The target is the small subunit of nitrite reductase (NADH) from Actinomycetes.

Target sequence: MTAVLNATPDTTSGTASPTDLASSRAADPTWVAVCAATDLLPERPVAALVGAQQVAIVRTHDGQLHAVGNRDPFSGAYVLSRGIVGSVGEVPVLISPMFKQAFDLRTGQCLETSGVAVPTYAVRCDGGVVSIALGDRS

Starting minibinder: RLLSIEEDIKFLIKNAENYLSVIEFVFVVLSSYPKESERKELKKLFKKNGLPFSKEKLDKLFELGDEFDNGKISREEFIKKVEELFSQ

Computed backbone of the complex, before any changes:
Amino acid sequence: MTAVLNATPDTTSGTASPTDLASSRAADPTWVAVCAATDLLPERPVAALVGAQQVAIVRTHDGQLHAVGNRDPFSGAYVLSRGIVGSVGEVPVLISPMFKQAFDLRTGQCLETSGVAVPTYAVRCDGGVVSIALGDRS
Amino acid sequence: RLLSIEEDIKFLIKNAENYLSVIEFVFVVLSSYPKESERKELKKLFKKNGLPFSKEKLDKLFELGDEFDNGKISREEFIKKVEELFSQ
């Protein structure tokens, strides 16, 4: 729906008004501009601050964009942007730098340990600007 | 906006859940830069921002990391030994 793009940058910092957050959660997320597309090299994750969240942004070899929480749930350290991008079969993954846990870039799920996941965030690139939607997609 | 390494350090200090998270971040960041000149600059940034880990402790941390990477110790043993190292 074309209404999506009006948006409005009404980033009233979604955390400020509980009433408004409760009513608008799904239809039109707030997009936060993060960087230029040229700041993202293939297979080279970067860390960004999106609202209060630290997010790892990944451009995979095929050019797709992914964004996941930067916190490694096994250690509590914000280091996933320093991991290695790869694949397990057809699944694109971000491999944590120390404990080598693989997280599915599309779903956030840890491939090796059920019940463990990182949040994922919608990402888009418009006019050379990469933006991330506030709020976990799942 | 993208985070510089110093902003990343400041975020960690403000948001770390426990001391182990800080130590893991330090290990991972230093391991990401193979050049000694870069590691020296990073150690200065750590010190500037309140993380003045000694050379001896950082050297031992890397030894433990190598043991873990080589399968000589488990993940749980690695965590325990790191906690012991930095609780001294």
């Amino acid at each position: 729906m074309t209404a999506v793009l009006n948006a409005t940058p009404d980033t009233t910092s979604g955390t400020a008004s509980p009433t408004d957050l409760a009513s608008s959660r799904a239809a039109d997320p707030t997009w936060v501009a993060v960087c230029a597309a040229t700041d993202l090299l293939p297979e080279r994750p970067v860390a960004a601050l999106v609202g209060a969240q630290q997010v790892a942004i990944v451009r995979t070899h095929d050019g797709q964009l992914h964004a996941v929480g930067n916190r490694d749930p096994f250690s509590g350290a914000y280091v996933l942007s320093r991991g290695i991008v790869g694949s397990v079969g057809e699944v694109p993954v971000l491999i944590s730098p120390m404990f080598k846990q693989a997280f599915d870039l599309r779903t956030g799920q840890c491939l090796e340990t059920s019940g463990v996941a990182v949040p994922t965030y919608a990402v888009r690139c418009d006019g050379g600007v990469v933006s991330i939607a506030l709020g976990d997609r799942s | 906006r993208l985070l510089s390494i110093e902003e990343d350090i400041k975020f960690l200090i403000k948001n770390a859940e426990n001391y182990l998270s800080v130590i893991e971040f330090v290990f991972v960041v230093l391991s990401s830069y193979p050049k000694e000149s870069e590691r020296k600059e990073l150690k200065k940034l750590f010190k500037k921002n309140g993380l003045p880990f000694s050379k001896e402790k950082l050297d031992k941390l890397f030894e433990l990391g190598d043991e873990f990477d080589n399968g000589k110790i488990s993940r749980e043993e690695f965590i325990k030994k790191v906690e012991e190292l930095f609780s001294q």

All the structures and binding effects here come from computation, and none has been measured.

## Step 1: R1Q+E24G

If the binder were built with R1Q+E24G, would it beat the starting design? Most likely, yes, and it becomes the incumbent, the design that the next mutations build on.

The binder's E24 hydrogen-bonds to target S75 and touches A77, M98 and F99, but its negative charge sits near target D72. Glycine gives up most of that contact and removes the likely repulsion. Meanwhile, Q1 keeps the backbone hydrogen bond to target L49 and adds one to V34. Either mutation could be responsible.

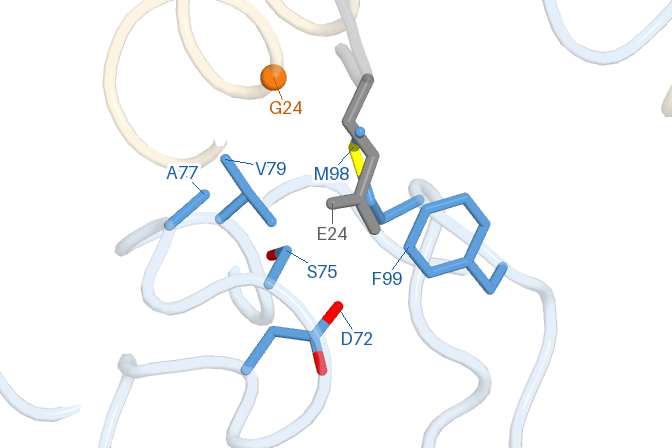
E24G near target D72, S75 and M98, with the old side chain in gray, the new residue in orange and the target in blue. Dashes in these pictures mark polar contacts in a single prediction; the description keeps to bonds found in a majority of the models.

## Step 2: L2I+Y33F

Will the target be bound less tightly after L2I+Y33F? No, the prediction is tighter binding, and both mutations carry forward.

I2 rests against target C35, D39 and V46 just as leucine does, and F33, like tyrosine, only grazes target R82. Binder F78 gains contact with target M98, while Q1 loses its bond to target L49. These changes offer no clear explanation.

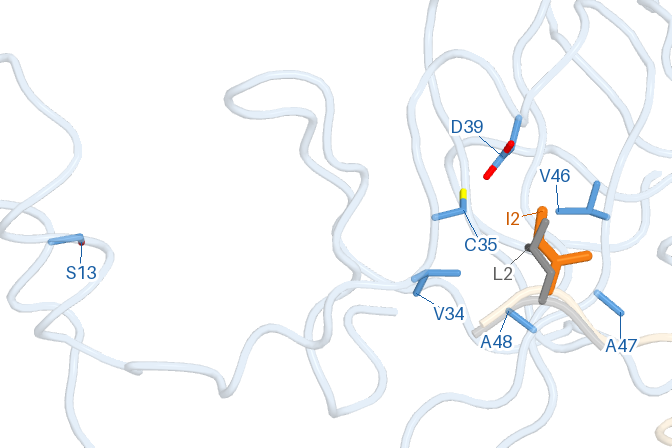
L2I beside target C35, D39 and V46.

## Step 3: Q1R

Could Q1R weaken the interaction? Yes, it is predicted to, so the incumbent stays.

Arginine only brushes the target strands, without Q1's backbone hydrogen bond to target V34, and binder F78 parts from target M98. The side chain may influence how well the binder's terminal backbone lines up.

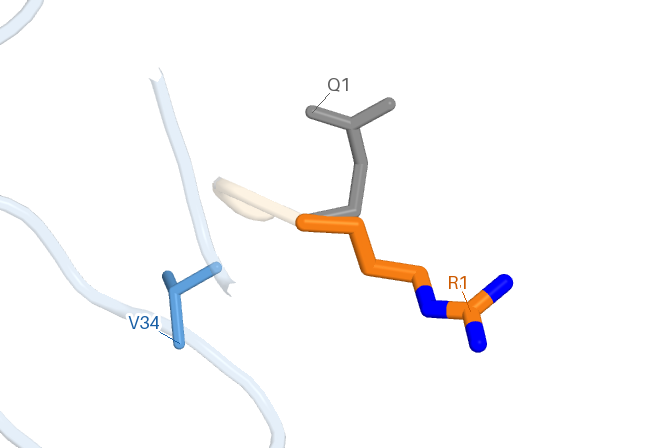
Q1R next to target V34.

## Step 4: Q1M+I2F+D69Q

Does binding rise after Q1M+I2F+D69Q? No, predicted binding falls sharply, and the variant is dropped.

All three positions lose steady contact. Gone are Q1's bond to target V34, I2's packing against target C35, D39 and V46, and D69's salt bridge to target K100. Phenylalanine may be too bulky here, and glutamine lacks the charge for a salt bridge, but the costs cannot be separated.

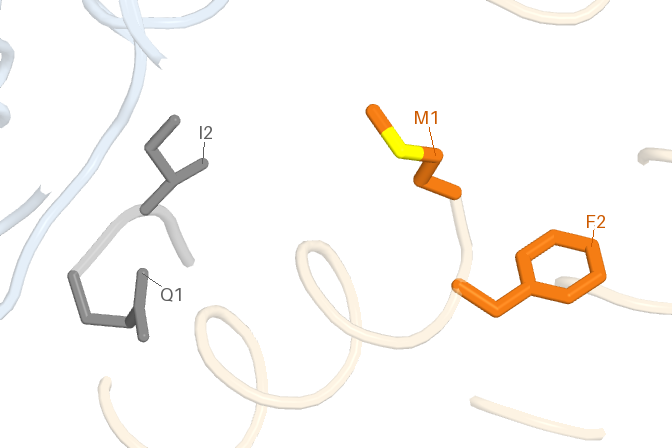
Q1M and I2F, with the old binder laid onto the new pose and no target residue close enough to draw.

## Step 5: F11V+V29E+F68W

F11V+V29E+F68W: good idea or bad idea for binding? Bad idea, with a large predicted drop.

In the incumbent, F11 covers target L49, Q54 and Y78, V29 leans on target R82, and F68 meets target F99. The variant cannot be placed reliably on the target, so its contacts are unknown. Disturbing three packing sites together may simply be too much.

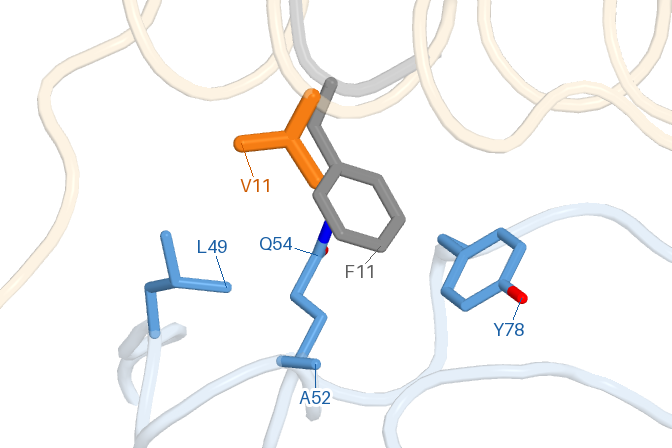
F11V with target L49, Q54 and Y78.

## Step 6: F33D+I79K

Would a variant with F33D+I79K outbind the incumbent? Probably not; it is expected to fall short.

D33 loses the faint contact with target R82. K79 still touches target F99, but puts a charged residue against a ring that probably suits isoleucine better. Binder F78 also leaves target M98, and a new salt bridge from binder R75 to target E112 apparently does not compensate.

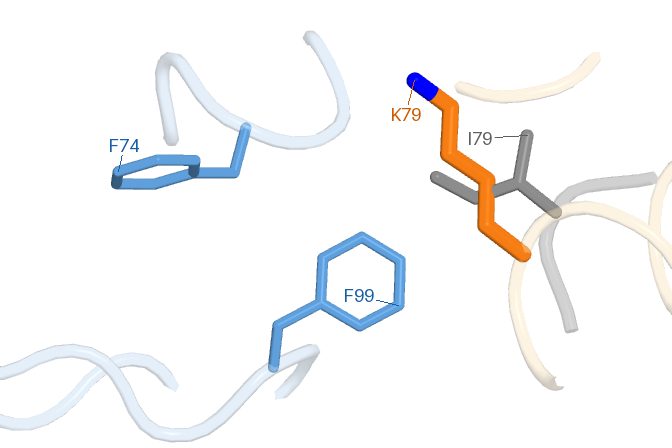
I79K beside target F74 and F99.

## Step 7: Q1R+E17D

Will the binder hold on less tightly after Q1R+E17D? Yes, according to the prediction.

R1 again forfeits the bond to target V34. Aspartate, one carbon shorter than glutamate, loses E17's salt bridge to target R71. Since Q1R is unfavorable alone, the added cost of E17D is uncertain.

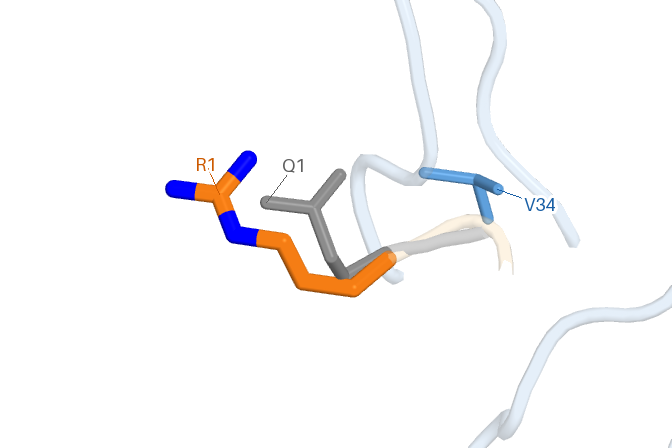
Q1R and target V34.

## Step 8: G24W+V28K

Could G24W+V28K loosen the complex? Yes, the computed weakening is large.

G24 lies close to target A77 and M98, while V28 nestles among target V79, R82, P97 and M98. No dependable binding arrangement emerges for the variant. Tryptophan may crowd the surface, and lysine would bring a positive charge into a mostly nonpolar patch beside an arginine.

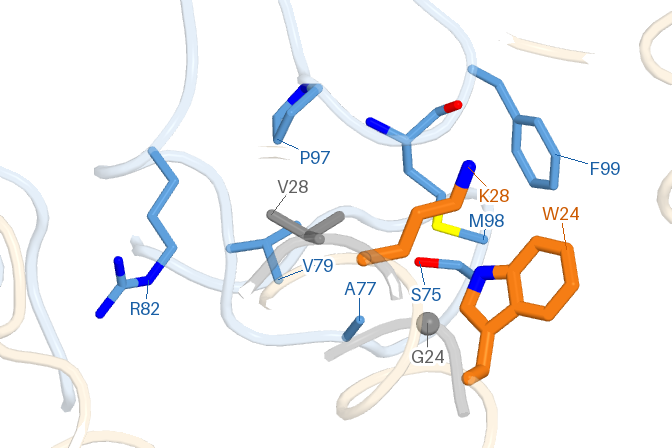
G24W and V28K laid onto the earlier design's pose, with target A77, V79, R82, P97 and M98.

## Step 9: S21V

Does S21V raise affinity? No, predicted affinity falls steeply.

S21 sits against target G76 and makes a backbone hydrogen bond with target S75. With valine, the binder's placement becomes uncertain. A branched side chain probably does not fit where the two backbones come so close.

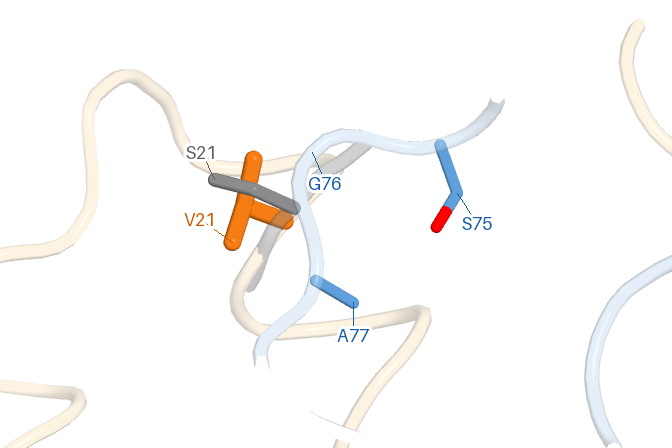
S21V against target S75, G76 and A77.

## Step 10: L3I+F11V

Is L3I+F11V a good move or a bad one? A bad one: modelled binding is far weaker.

I3 preserves leucine's contacts, including the backbone bond to target A47. V11, however, reaches only target L49, where phenylalanine also covers Q54 and Y78. The missing ring is the likelier cause, though F11V is not tested alone.

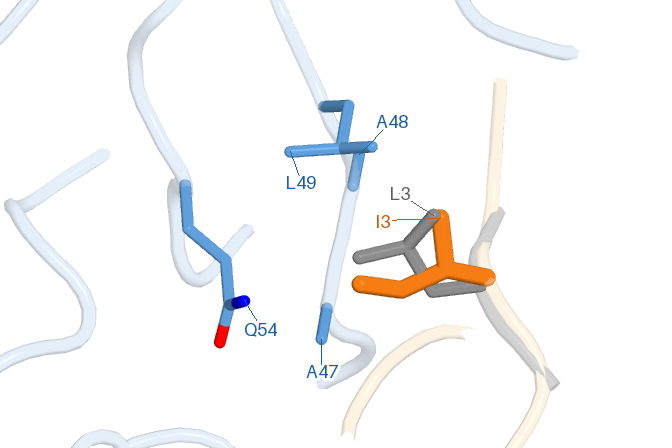
L3I among target A47, A48, L49 and Q54.

## Step 11: L12Q

Assuming L12Q were built, would it beat the incumbent? Most likely, yes, by a wide predicted margin, and it takes over.

L12 has no steady partner on the target, whereas glutamine's amide hydrogen-bonds to the backbone of target Y78. Binder N15 and F27 now touch target Y78 and M98 respectively, and Q1 regains its bond to target L49. The new polar anchor plausibly outweighs some lost packing by binder R75 and F78.

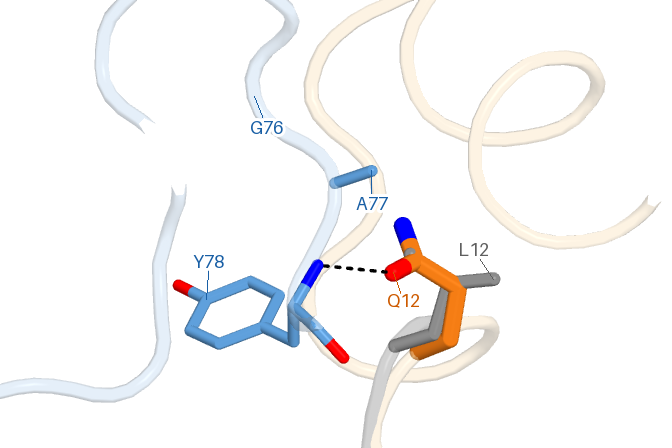
L12Q near target G76, A77 and Y78, with the old binder laid onto the new pose.

## Step 12: I2N+L20V

Will the target be held more loosely after I2N+L20V? Yes, weaker binding is expected, and neither mutation is kept.

The polar N2 retains target V46 but loses C35 and D39, while V20 gives up light contact with target F74 and S75. The binder shifts, and its L3 slips off target A47 and A48. Poorer packing at the N-terminus may explain the result.

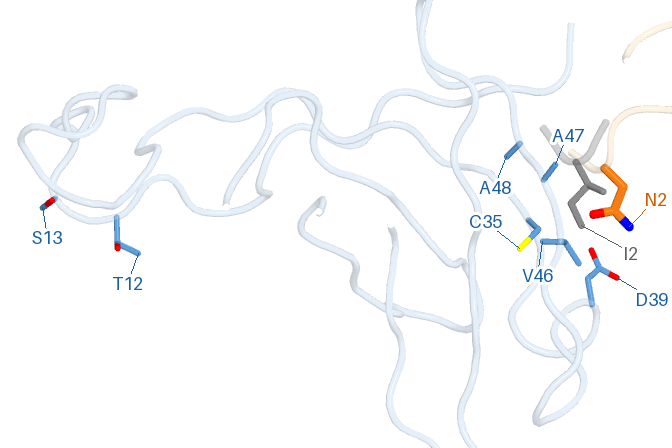
I2N with target C35, D39 and V46.

## Step 13: V28T

Could V28T weaken binding? Yes, it likely does, going by the prediction.

Threonine has nearly the shape of valine, with a hydroxyl replacing one methyl. It keeps target V79, R82 and P97 but loses M98, as do binder F27 and L61. This patch seems to prefer a fully nonpolar side chain.

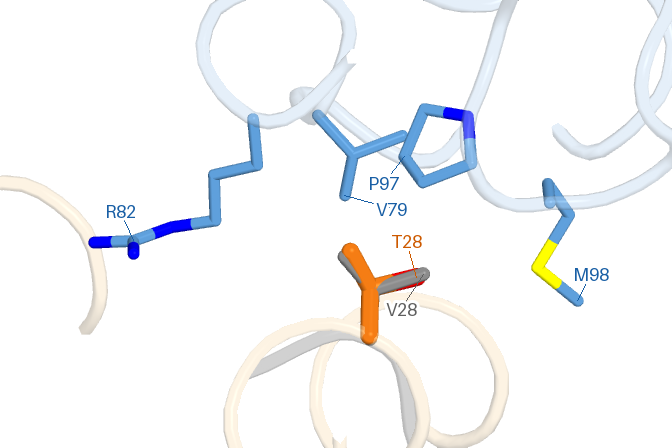
V28T among target V79, R82, P97 and M98.

## Step 14: L42S

Does binding improve with L42S? No, it is computed to fall.

Neither residue steadily touches the target, yet binder L61 and F68 lose their respective contacts with target M98 and K100. The effect looks indirect: leucine may help hold the binder's helices in position.

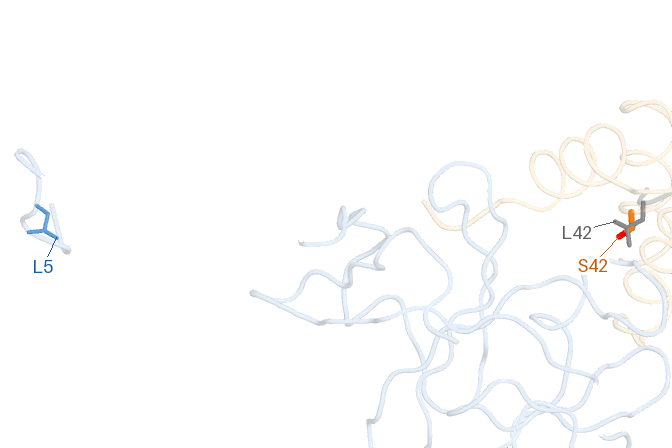
L42S with target L5.

## Step 15: S21I+L42F

What about S21I+L42F, good idea or bad? Bad idea; predicted binding drops a long way.

I21 touches target A77 as well as G76, but the binder shifts, breaking Q1's bond to target V34 and E17's salt bridge to target R71. F42 makes no steady contact. It could still contribute, but the result echoes S21V and suggests that position 21 has little room.

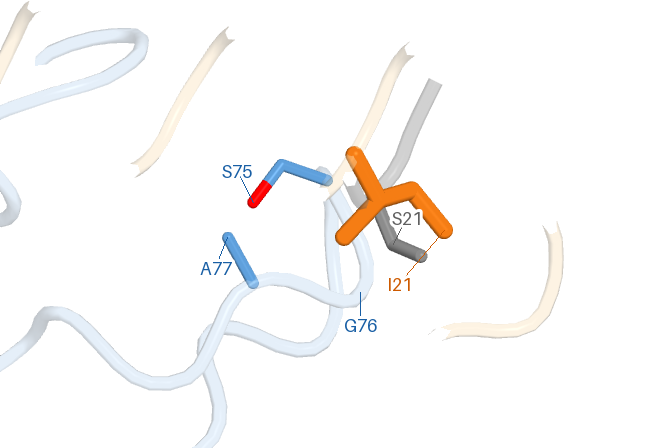
S21I against target S75, G76 and A77.

## Step 16: Q1R+G24L+K43R

Would Q1R+G24L+K43R bind better than the incumbent? The prediction says yes, and all three mutations carry forward.

L24 packs against target S75, M98 and F99, filling space that glycine leaves open without restoring glutamate's charge. Binder R75 and F78 also regain packing on target F99 and M98 respectively. R1 keeps the backbone bond to target L49 but loses V34, and position 43 stays off the interface. G24L is the most plausible contributor, though it is not isolated.

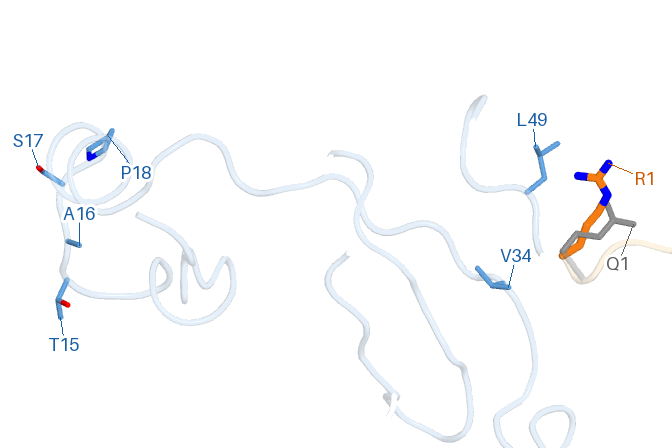
Q1R near target V34 and L49.

## Step 17: F11Y+N15T

Will the target be bound less tightly after F11Y+N15T? No, about equally tightly in the model, so the incumbent stays.

Y11 keeps the ring's packing and adds hydrogen bonds to the backbone of target A52 and Q54. T15 touches target Y78 as asparagine does. The new bonds may only repay the cost of taking a hydroxyl out of water.

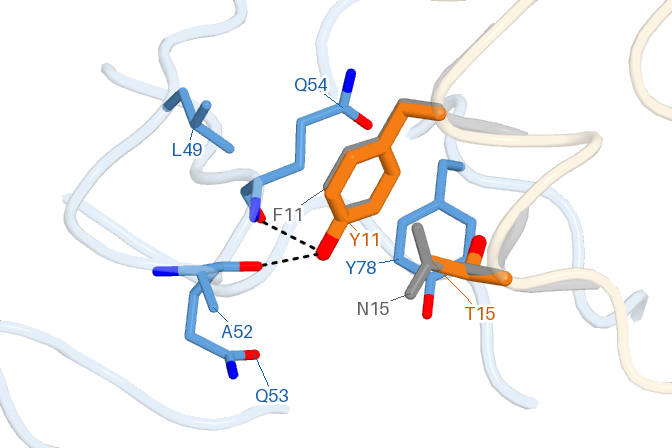
F11Y and N15T with target L49, A52, Q54 and Y78.

## What this target wants

The best design of the series comes from step 16 and is predicted to bind far better than the start, from which it differs by L2I+L12Q+E24L+Y33F+K43R.

Its sequence: RILSIEEDIKFQIKNAENYLSVILFVFVVLSSFPKESERKELRKLFKKNGLPFSKEKLDKLFELGDEFDNGKISREEFIKKVEELFSQ

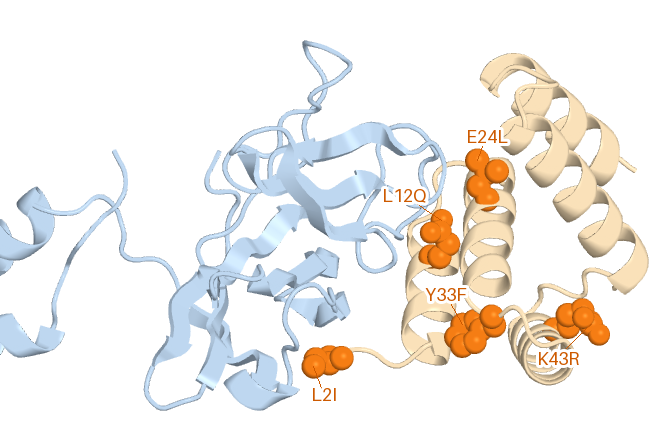
The final complex, with the target in pale blue, the binder in pale orange and side chains that differ from the start as orange spheres.

Along the target's strands, the predictions favor a binder N-terminus that makes backbone hydrogen bonds with target A47 and L49, supported by aliphatic residues at binder positions 2 and 3. They also favor an aromatic ring at position 11, either phenylalanine or tyrosine, over target L49, Q54 and Y78. The clearest single gain comes from glutamine at position 12, which bonds to the backbone of target G76 and Y78 in the final design. Binder D8 and E17 pair with target R82 and R71, though neither is tested alone.

Along the target's loops, the predictions favor a small serine at binder position 21, leucine at 24 and valine at 28, with binder F27, F68, F78 and I79 forming a nonpolar surface around target M98 and F99. They disfavor branching at 21, polarity at 28 and serine in place of L42, even though that residue lies outside the interface. With less certainty, because these mutations come in combinations, they also argue against glutamate or tryptophan at 24, valine at 11 and lysine at 79.